An antibody Fv against the Ras-associating domain of mouse RGL2

An arginine on a target strand lies against the antibody's third heavy-chain loop, in a site that also offers acidic loops, an exposed strand edge and a basic helix. The target is the Ras-associating domain of mouse Ral guanine nucleotide dissociation stimulator-like 2 (RGL2).

Target: DCRIIRVQMELGEDGSVYKSILVTSQDKAPSVISRVLKKNNRDSAVASEFELVQLLPGDRELTIPHSANVFYAMDGASHDFLLRQRRR

Starting Fv: VH: QVQLVQSGAEVKKPGASVKVSCKASGYTFKYDNVNWMRQAPGQGLEWMGWIQLYNGRATYADKFQGRVTFTLDTSISTAYMELSRLRSDDTAVYYCARVNKDYPLPITGLAIWGQGTLVTVSS VL: DVVMTQSPLSLPVTLGQPASISCRSSQSLGDDDTVANLHWYLQKPGQSPQLLIYLISKRLSGVPDRFSGSGSGTDFTLKISRVEAEDVGVYYCMQAEEAPYTFGQGTKLEIK

Modelled complex:
Amino acid sequence: DCRIIRVQMELGEDGSVYKSILVTSQDKAPSVISRVLKKNNRDSAVASEFELVQLLPGDRELTIPHSANVFYAMDGASHDFLLRQRRR
Amino acid sequence: QVQLVQSGAEVKKPGASVKVSCKASGYTFKYDNVNWMRQAPGQGLEWMGWIQLYNGRATYADKFQGRVTFTLDTSISTAYMELSRLRSDDTAVYYCARVNKDYPLPITGLAIWGQGTLVTVSS
Amino acid sequence: DVVMTQSPLSLPVTLGQPASISCRSSQSLGDDDTVANLHWYLQKPGQSPQLLIYLISKRLSGVPDRFSGSGSGTDFTLKISRVEAEDVGVYYCMQAEEAPYTFGQGTKLEIK
């Protein structure tokens, strides 16, 4: 089984294009983060420096822990995500 | 239901500027982008760029770089496109459009379009 | 920039007959881990474009099942199994995989 998520990357320049990522039941946040980084030509970026944020109704955000399974995070919730650099 | 309502038709002389507004009515999702397109009479669609709602950062197609500016007024849910130094070949219908942000569907196509704004540039 | 090339540009069709529109990209869209952001729009006479198909093959809610999309890599197709009068207009493919977003030239579908 696969689910499609919509991920946009928050960058200082032109990384705002949505990427439609296929997520399986084995995908945890770091694997999703790495794929989005690669699709945005950020091969040198380190996944641990980024966070995957689920975008919820009412402009609410839920940061997905790196240990969490992204496939199951979507049950009854949003398929919209933002990838951003961790706050310093 | 989200709708995009654009400002009315404009007639301009060459060298002038035009500013088209695009107001979202209903619910607005801050992590979306407002895309701008144009369509010259009898021609196809041309993407001009977009502005991200959450940070106000604009991206412009190279053809329009230096002549077009996208801005936002988030307090009234309105995006603006300003095109300067108008030429007769800028005569077109200008559209704003957004993706649909209904949960849980990951729709990435431009599902919500404004009605269009005709800009006529004539000497 | 990714160039999208549609064929045919003019498509006269007898009512009730099938129609097929091709869209080709100058570079491969998507891969094994993604679904390409390849979308189809219909612009009916005097109207704004309307989204029909997103992500190659997914019909937007309310779009009749006689519309179908398929393809991969650089070759994509929109099919109408049985053309109705309401299907008249100009069809555009669009890639939104990379900025700048680019449209095909359009295919004008007419009933002959």

Nothing here is measured in a lab; structures and outcomes alike are computed predictions. Numbering is sequential along each chain, and residues without a heavy-chain or light-chain label are the target's. Each step modifies the template, the best design so far.

We begin with heavy-chain R57F, at an arginine that hydrogen-bonds to the L11 backbone and rests against G12. Predicted binding is essentially unchanged, so the template stays. The phenylalanine lies along G12, E13 and G15, perhaps making up for the lost bond.

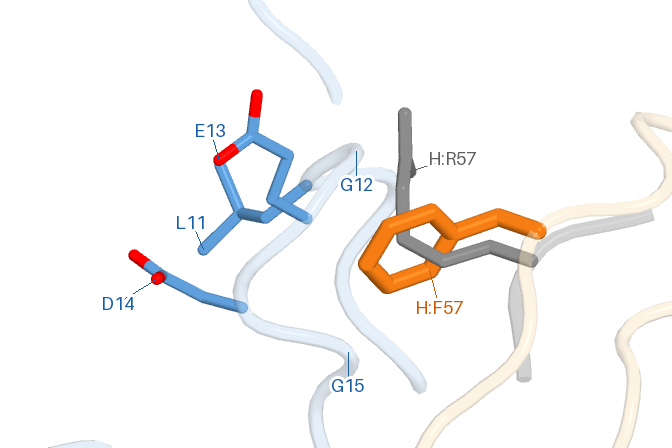
Heavy-chain R57F beside target L11 to G15, with the old side chain gray, the new one orange and the target blue. Throughout, dashed lines are the polar contacts of just the one model drawn; the discussion ignores those that don't recur across predictions.

Next, heavy-chain F29S comes with light-chain E97D. The phenylalanine leans on L55, and the glutamate's backbone bonds to K19. Computed affinity is higher, and both substitutions enter the template. The serine hydrogen-bonds to D59, while the aspartate keeps the backbone bond. A hydroxyl plausibly suits that acidic neighbor, but either change could be responsible.

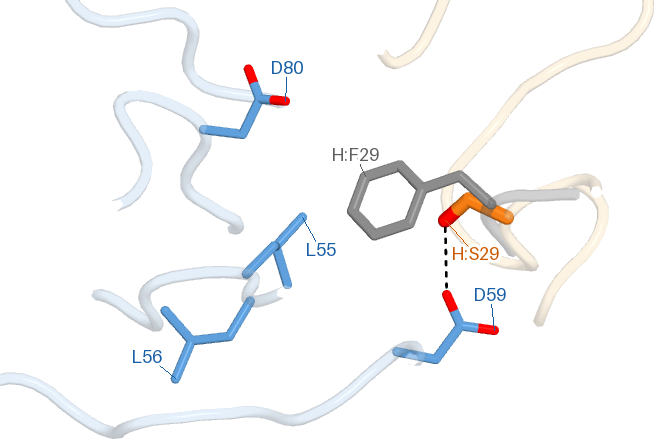
Heavy-chain F29S with target L55, L56, D59 and D80.

Light-chain T34S takes a methyl group from a residue touching K39. The complex is expected to form more readily, and the serine is kept. It still touches K39, so the local contacts do not explain the gain, though heavy-chain N33 picks up a bond to Q8 elsewhere.

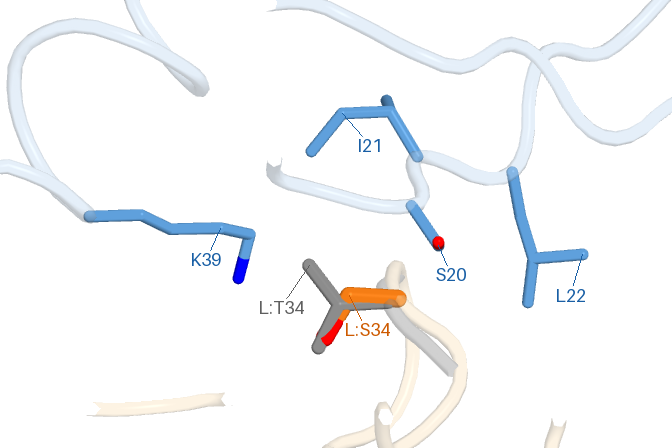
Light-chain T34S near target S20, I21, L22 and K39.

Heavy-chain Y27N and light-chain L55Y replace a tyrosine bonded to D59 and a leucine against I4. This Fv is predicted to engage less tightly than the template and is dropped. The new tyrosine keeps I4 and bonds to S20, but the asparagine finds no lasting partner. Losing the D59 bond may be the cost.

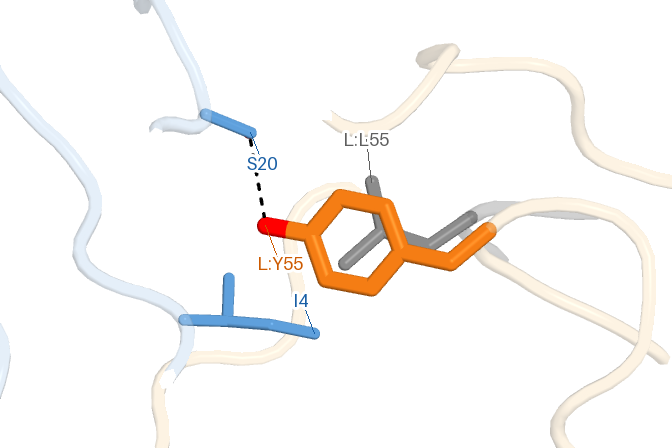
Light-chain L55Y with target I4 and S20.

Heavy-chain P106E is paired with light-chain D97L. The proline nestles among I4, R6 and H79, and the aspartate's backbone bonds to K19. Estimated binding falls sharply, and neither is kept. The glutamate contacts S78 and H79, abandoning I4 and R6, while the leucine preserves the backbone bond. I suspect the loss of the proline's packing and rigidity, though removing an acid near K19 could also matter.

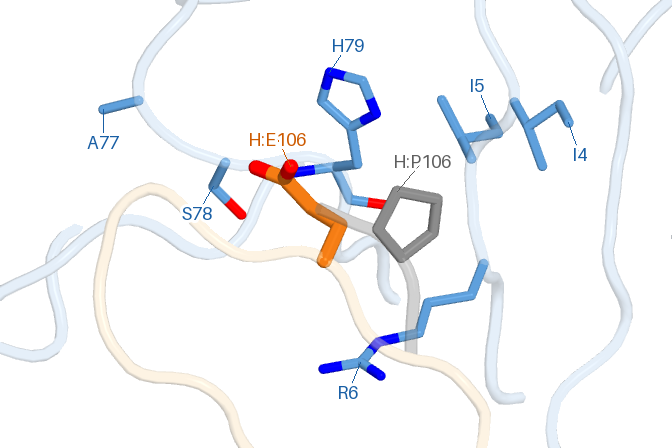
Heavy-chain P106E among target I4, R6, S78 and H79.

Heavy-chain I107Y and light-chain D31W alter an isoleucine whose backbone bonds to R6 and an aspartate salt-bridged to K39. Modelled affinity is much lower, so the template stands. The tyrosine keeps the backbone bond and adds contacts with R6, Y18 and D80, while the tryptophan merely lies against K39. The extra surface may not repay the lost charge pair, or the two rings may crowd the interface.

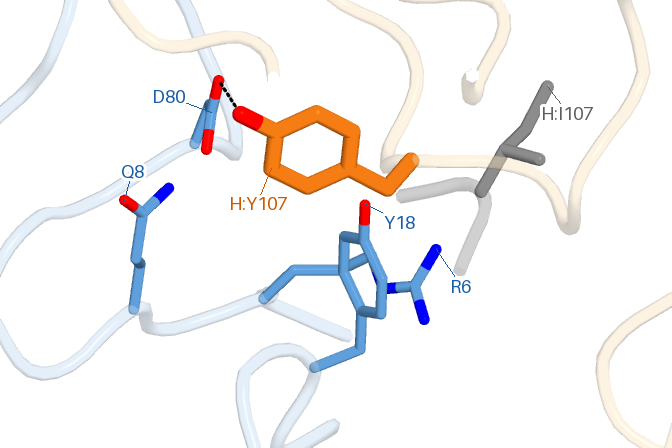
Heavy-chain I107Y with target R6, Q8, Y18 and D80.

Heavy-chain P106W revisits the proline on I4, R6 and H79, alongside light-chain N37Q, at an asparagine bonded to S20 and the Y18 backbone. The complex is predicted to form less readily, and both are set aside. The old contacts survive, and the tryptophan adds I5 and a bond to the H79 backbone, yet light-chain V35 leaves L22. Larger side chains may shift how the loops sit.

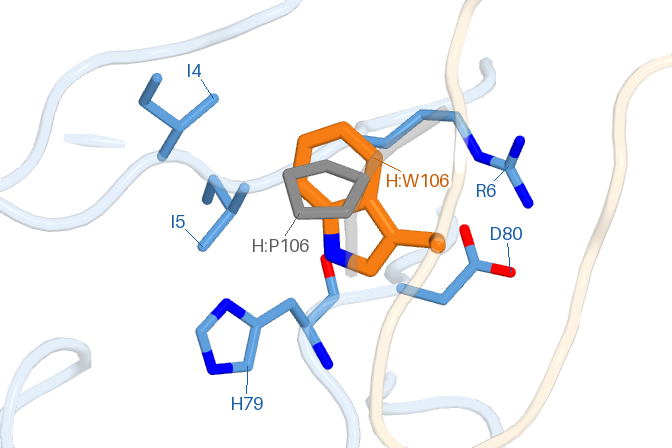
Heavy-chain P106W against target I4, I5, R6 and H79.

Heavy-chain Y54I and light-chain Y101F remove two tyrosines, the first touching E10 and L82 and bonding to R84, the second touching V17. The variant is expected to engage about as tightly as the template, which stays. Neither replacement holds a stable contact, suggesting that these tyrosines contribute little.

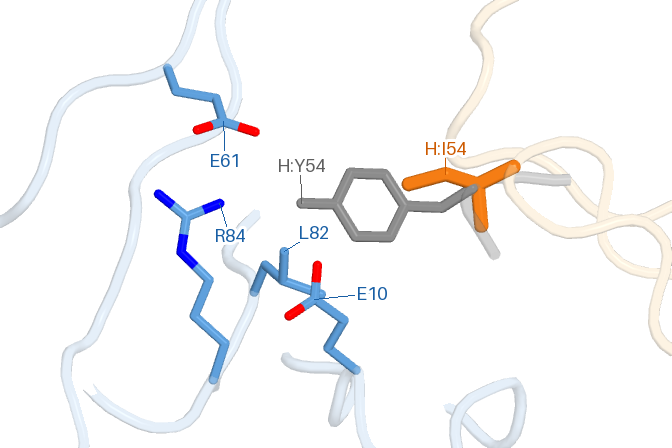
Heavy-chain Y54I near target E10, E61, L82 and R84.

Heavy-chain N33R changes an asparagine hydrogen-bonded to Q8 and Y18. Predicted binding improves, and this becomes the template. The arginine keeps Q8 and exchanges Y18 for the S16 backbone. Its reach probably lets it tie the strand to the adjoining loop, whose acidic character may also welcome a positive charge.

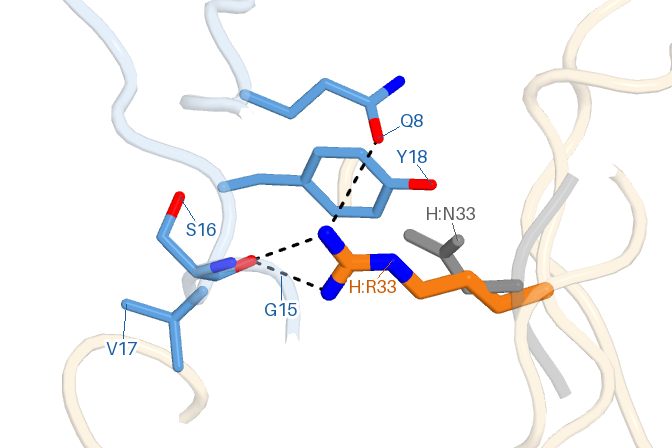
Heavy-chain N33R with target Q8, S16 and Y18.

Heavy-chain D32E lengthens an acid that has no persistent partner on the target. Computed affinity is about the same, and the substitution is not kept. The glutamate only grazes Y18, apparently too lightly to matter.

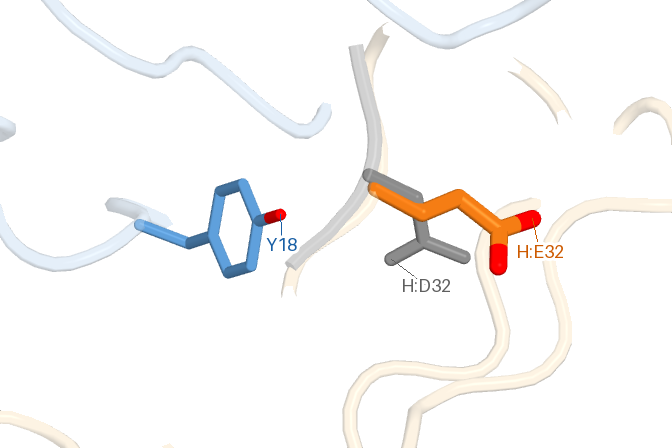
Heavy-chain D32E beside target Y18.

The next step is heavy-chain R57K, at an arginine that now forms a salt bridge with E13. The complex is expected to form about as readily, leaving the template alone. The lysine touches E13 without the bridge, so that pairing looks dispensable, in keeping with the earlier tolerance of phenylalanine.

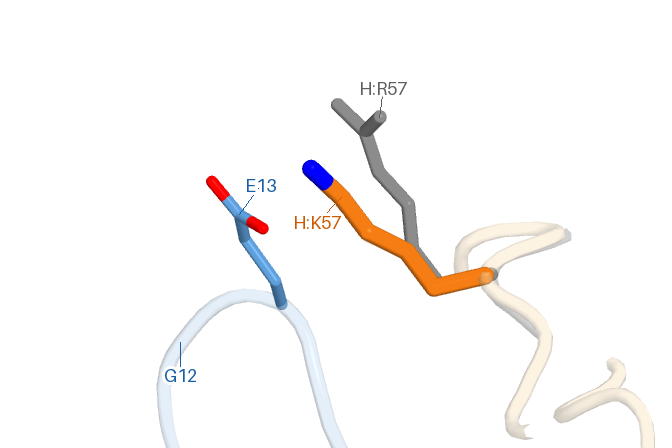
Heavy-chain R57K with target G12 and E13.

Heavy-chain Y54R comes with light-chain V35S. The tyrosine now bonds to E10, while the valine sits on I4 and L22 and pairs backbones with S20. This Fv is modelled to engage far less tightly and is discarded. The arginine gains a bond to Q8 and a salt bridge with E10; the serine keeps the backbone pairing but loses both hydrophobic contacts. Since that tyrosine was replaceable earlier, the valine is the likelier loss, although harm from the arginine cannot be excluded.

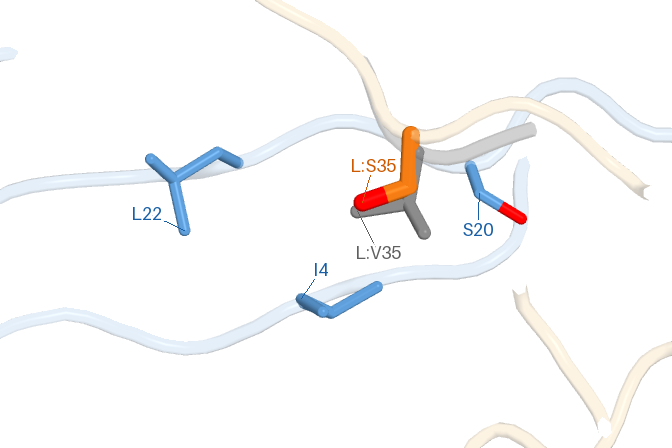
Light-chain V35S with target I4, S20 and L22.

Heavy-chain R33Q and light-chain D97M replace the arginine spanning Q8 and S16 and an aspartate that now just brushes V17 and K19. Estimated binding diminishes, so the template holds. The glutamine bonds to Q8 and Y18, as asparagine did, and the methionine's backbone bonds to K19. This fits a preference for arginine's reach and charge, though the two effects are not separated.

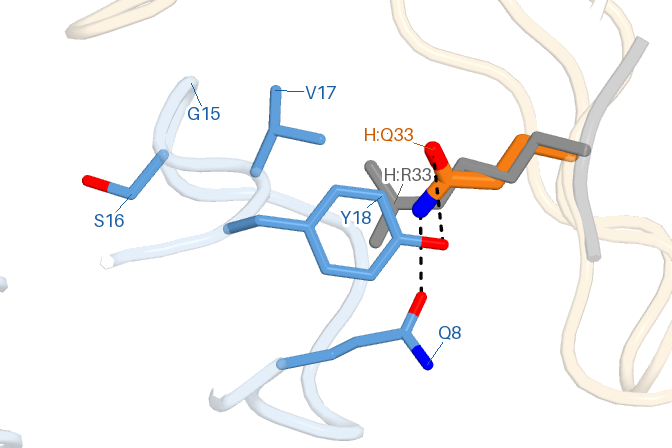
Heavy-chain R33Q among target Q8, S16 and Y18.

Heavy-chain Y27W/T108Q changes a tyrosine bonded to G58 and D59 and a threonine against R6. Predicted affinity is about level, and the template is retained. The tryptophan touches G58 without those hydrogen bonds, while the glutamine keeps R6 and adds a bond to S20. A loss and a gain may cancel.

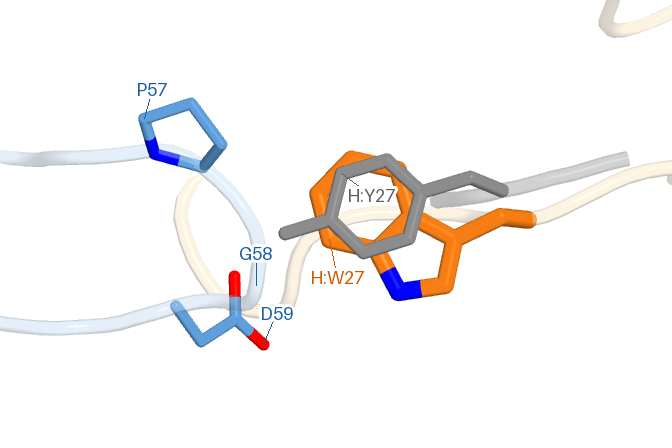
Heavy-chain Y27W beside target P57, G58 and D59.

Heavy-chain Q52K/R57K replaces two partners of E13, the glutamine bonded to its backbone and the arginine paired with its charge. The complex is predicted to form about as readily, so neither is adopted. Both lysines contact D14, and heavy-chain K52 makes a salt bridge there. This loop seems to accept several arrangements equally well.

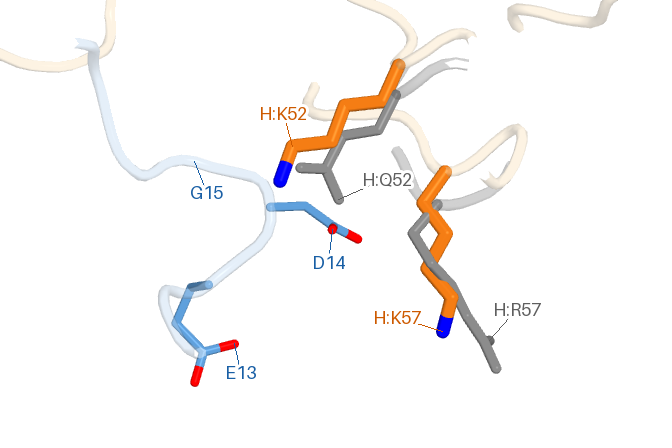
Heavy-chain Q52K/R57K with target E13, D14 and G15.

The best design carries heavy-chain F29S/N33R and light-chain T34S/E97D. It is predicted to bind far better than the starting Fv, with a confidently modelled interface.

Final Fv: VH: QVQLVQSGAEVKKPGASVKVSCKASGYTSKYDRVNWMRQAPGQGLEWMGWIQLYNGRATYADKFQGRVTFTLDTSISTAYMELSRLRSDDTAVYYCARVNKDYPLPITGLAIWGQGTLVTVSS VL: DVVMTQSPLSLPVTLGQPASISCRSSQSLGDDDSVANLHWYLQKPGQSPQLLIYLISKRLSGVPDRFSGSGSGTDFTLKISRVEAEDVGVYYCMQADEAPYTFGQGTKLEIK

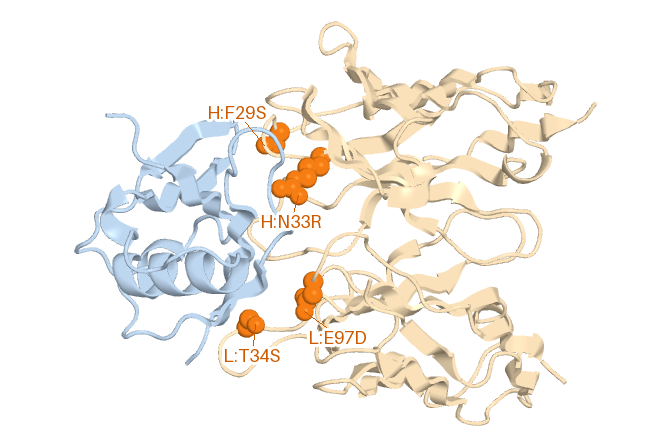
The final complex, with the target pale blue, the binder pale orange and side chains that differ from the start as orange spheres.

Against this target, the predictions favor compact residues along the strands: heavy-chain P106 on I4, R6 and H79, a small hydrophobic residue like light-chain V35 on I4 and L22, and a short amide like light-chain N37 at S20. At the basic helix, they favor an acid at light-chain 31 and serine at light-chain 34. Arginine is preferred at heavy-chain 33 to span Q8 and S16, along with hydroxyl groups at heavy-chain 27 and 29 for D59 and perhaps aspartate at light-chain 97. Of these preferences, only heavy-chain R33 and light-chain S34 rest on single substitutions; the others are inferred from pairs.

Heavy-chain 32, 52 and 57 tolerate the changes tried. What the predictions discourage is giving up the packing around I4, trading away the K39 salt bridge, or putting large aromatics at heavy-chain 106 and 107, even when those rings add contacts.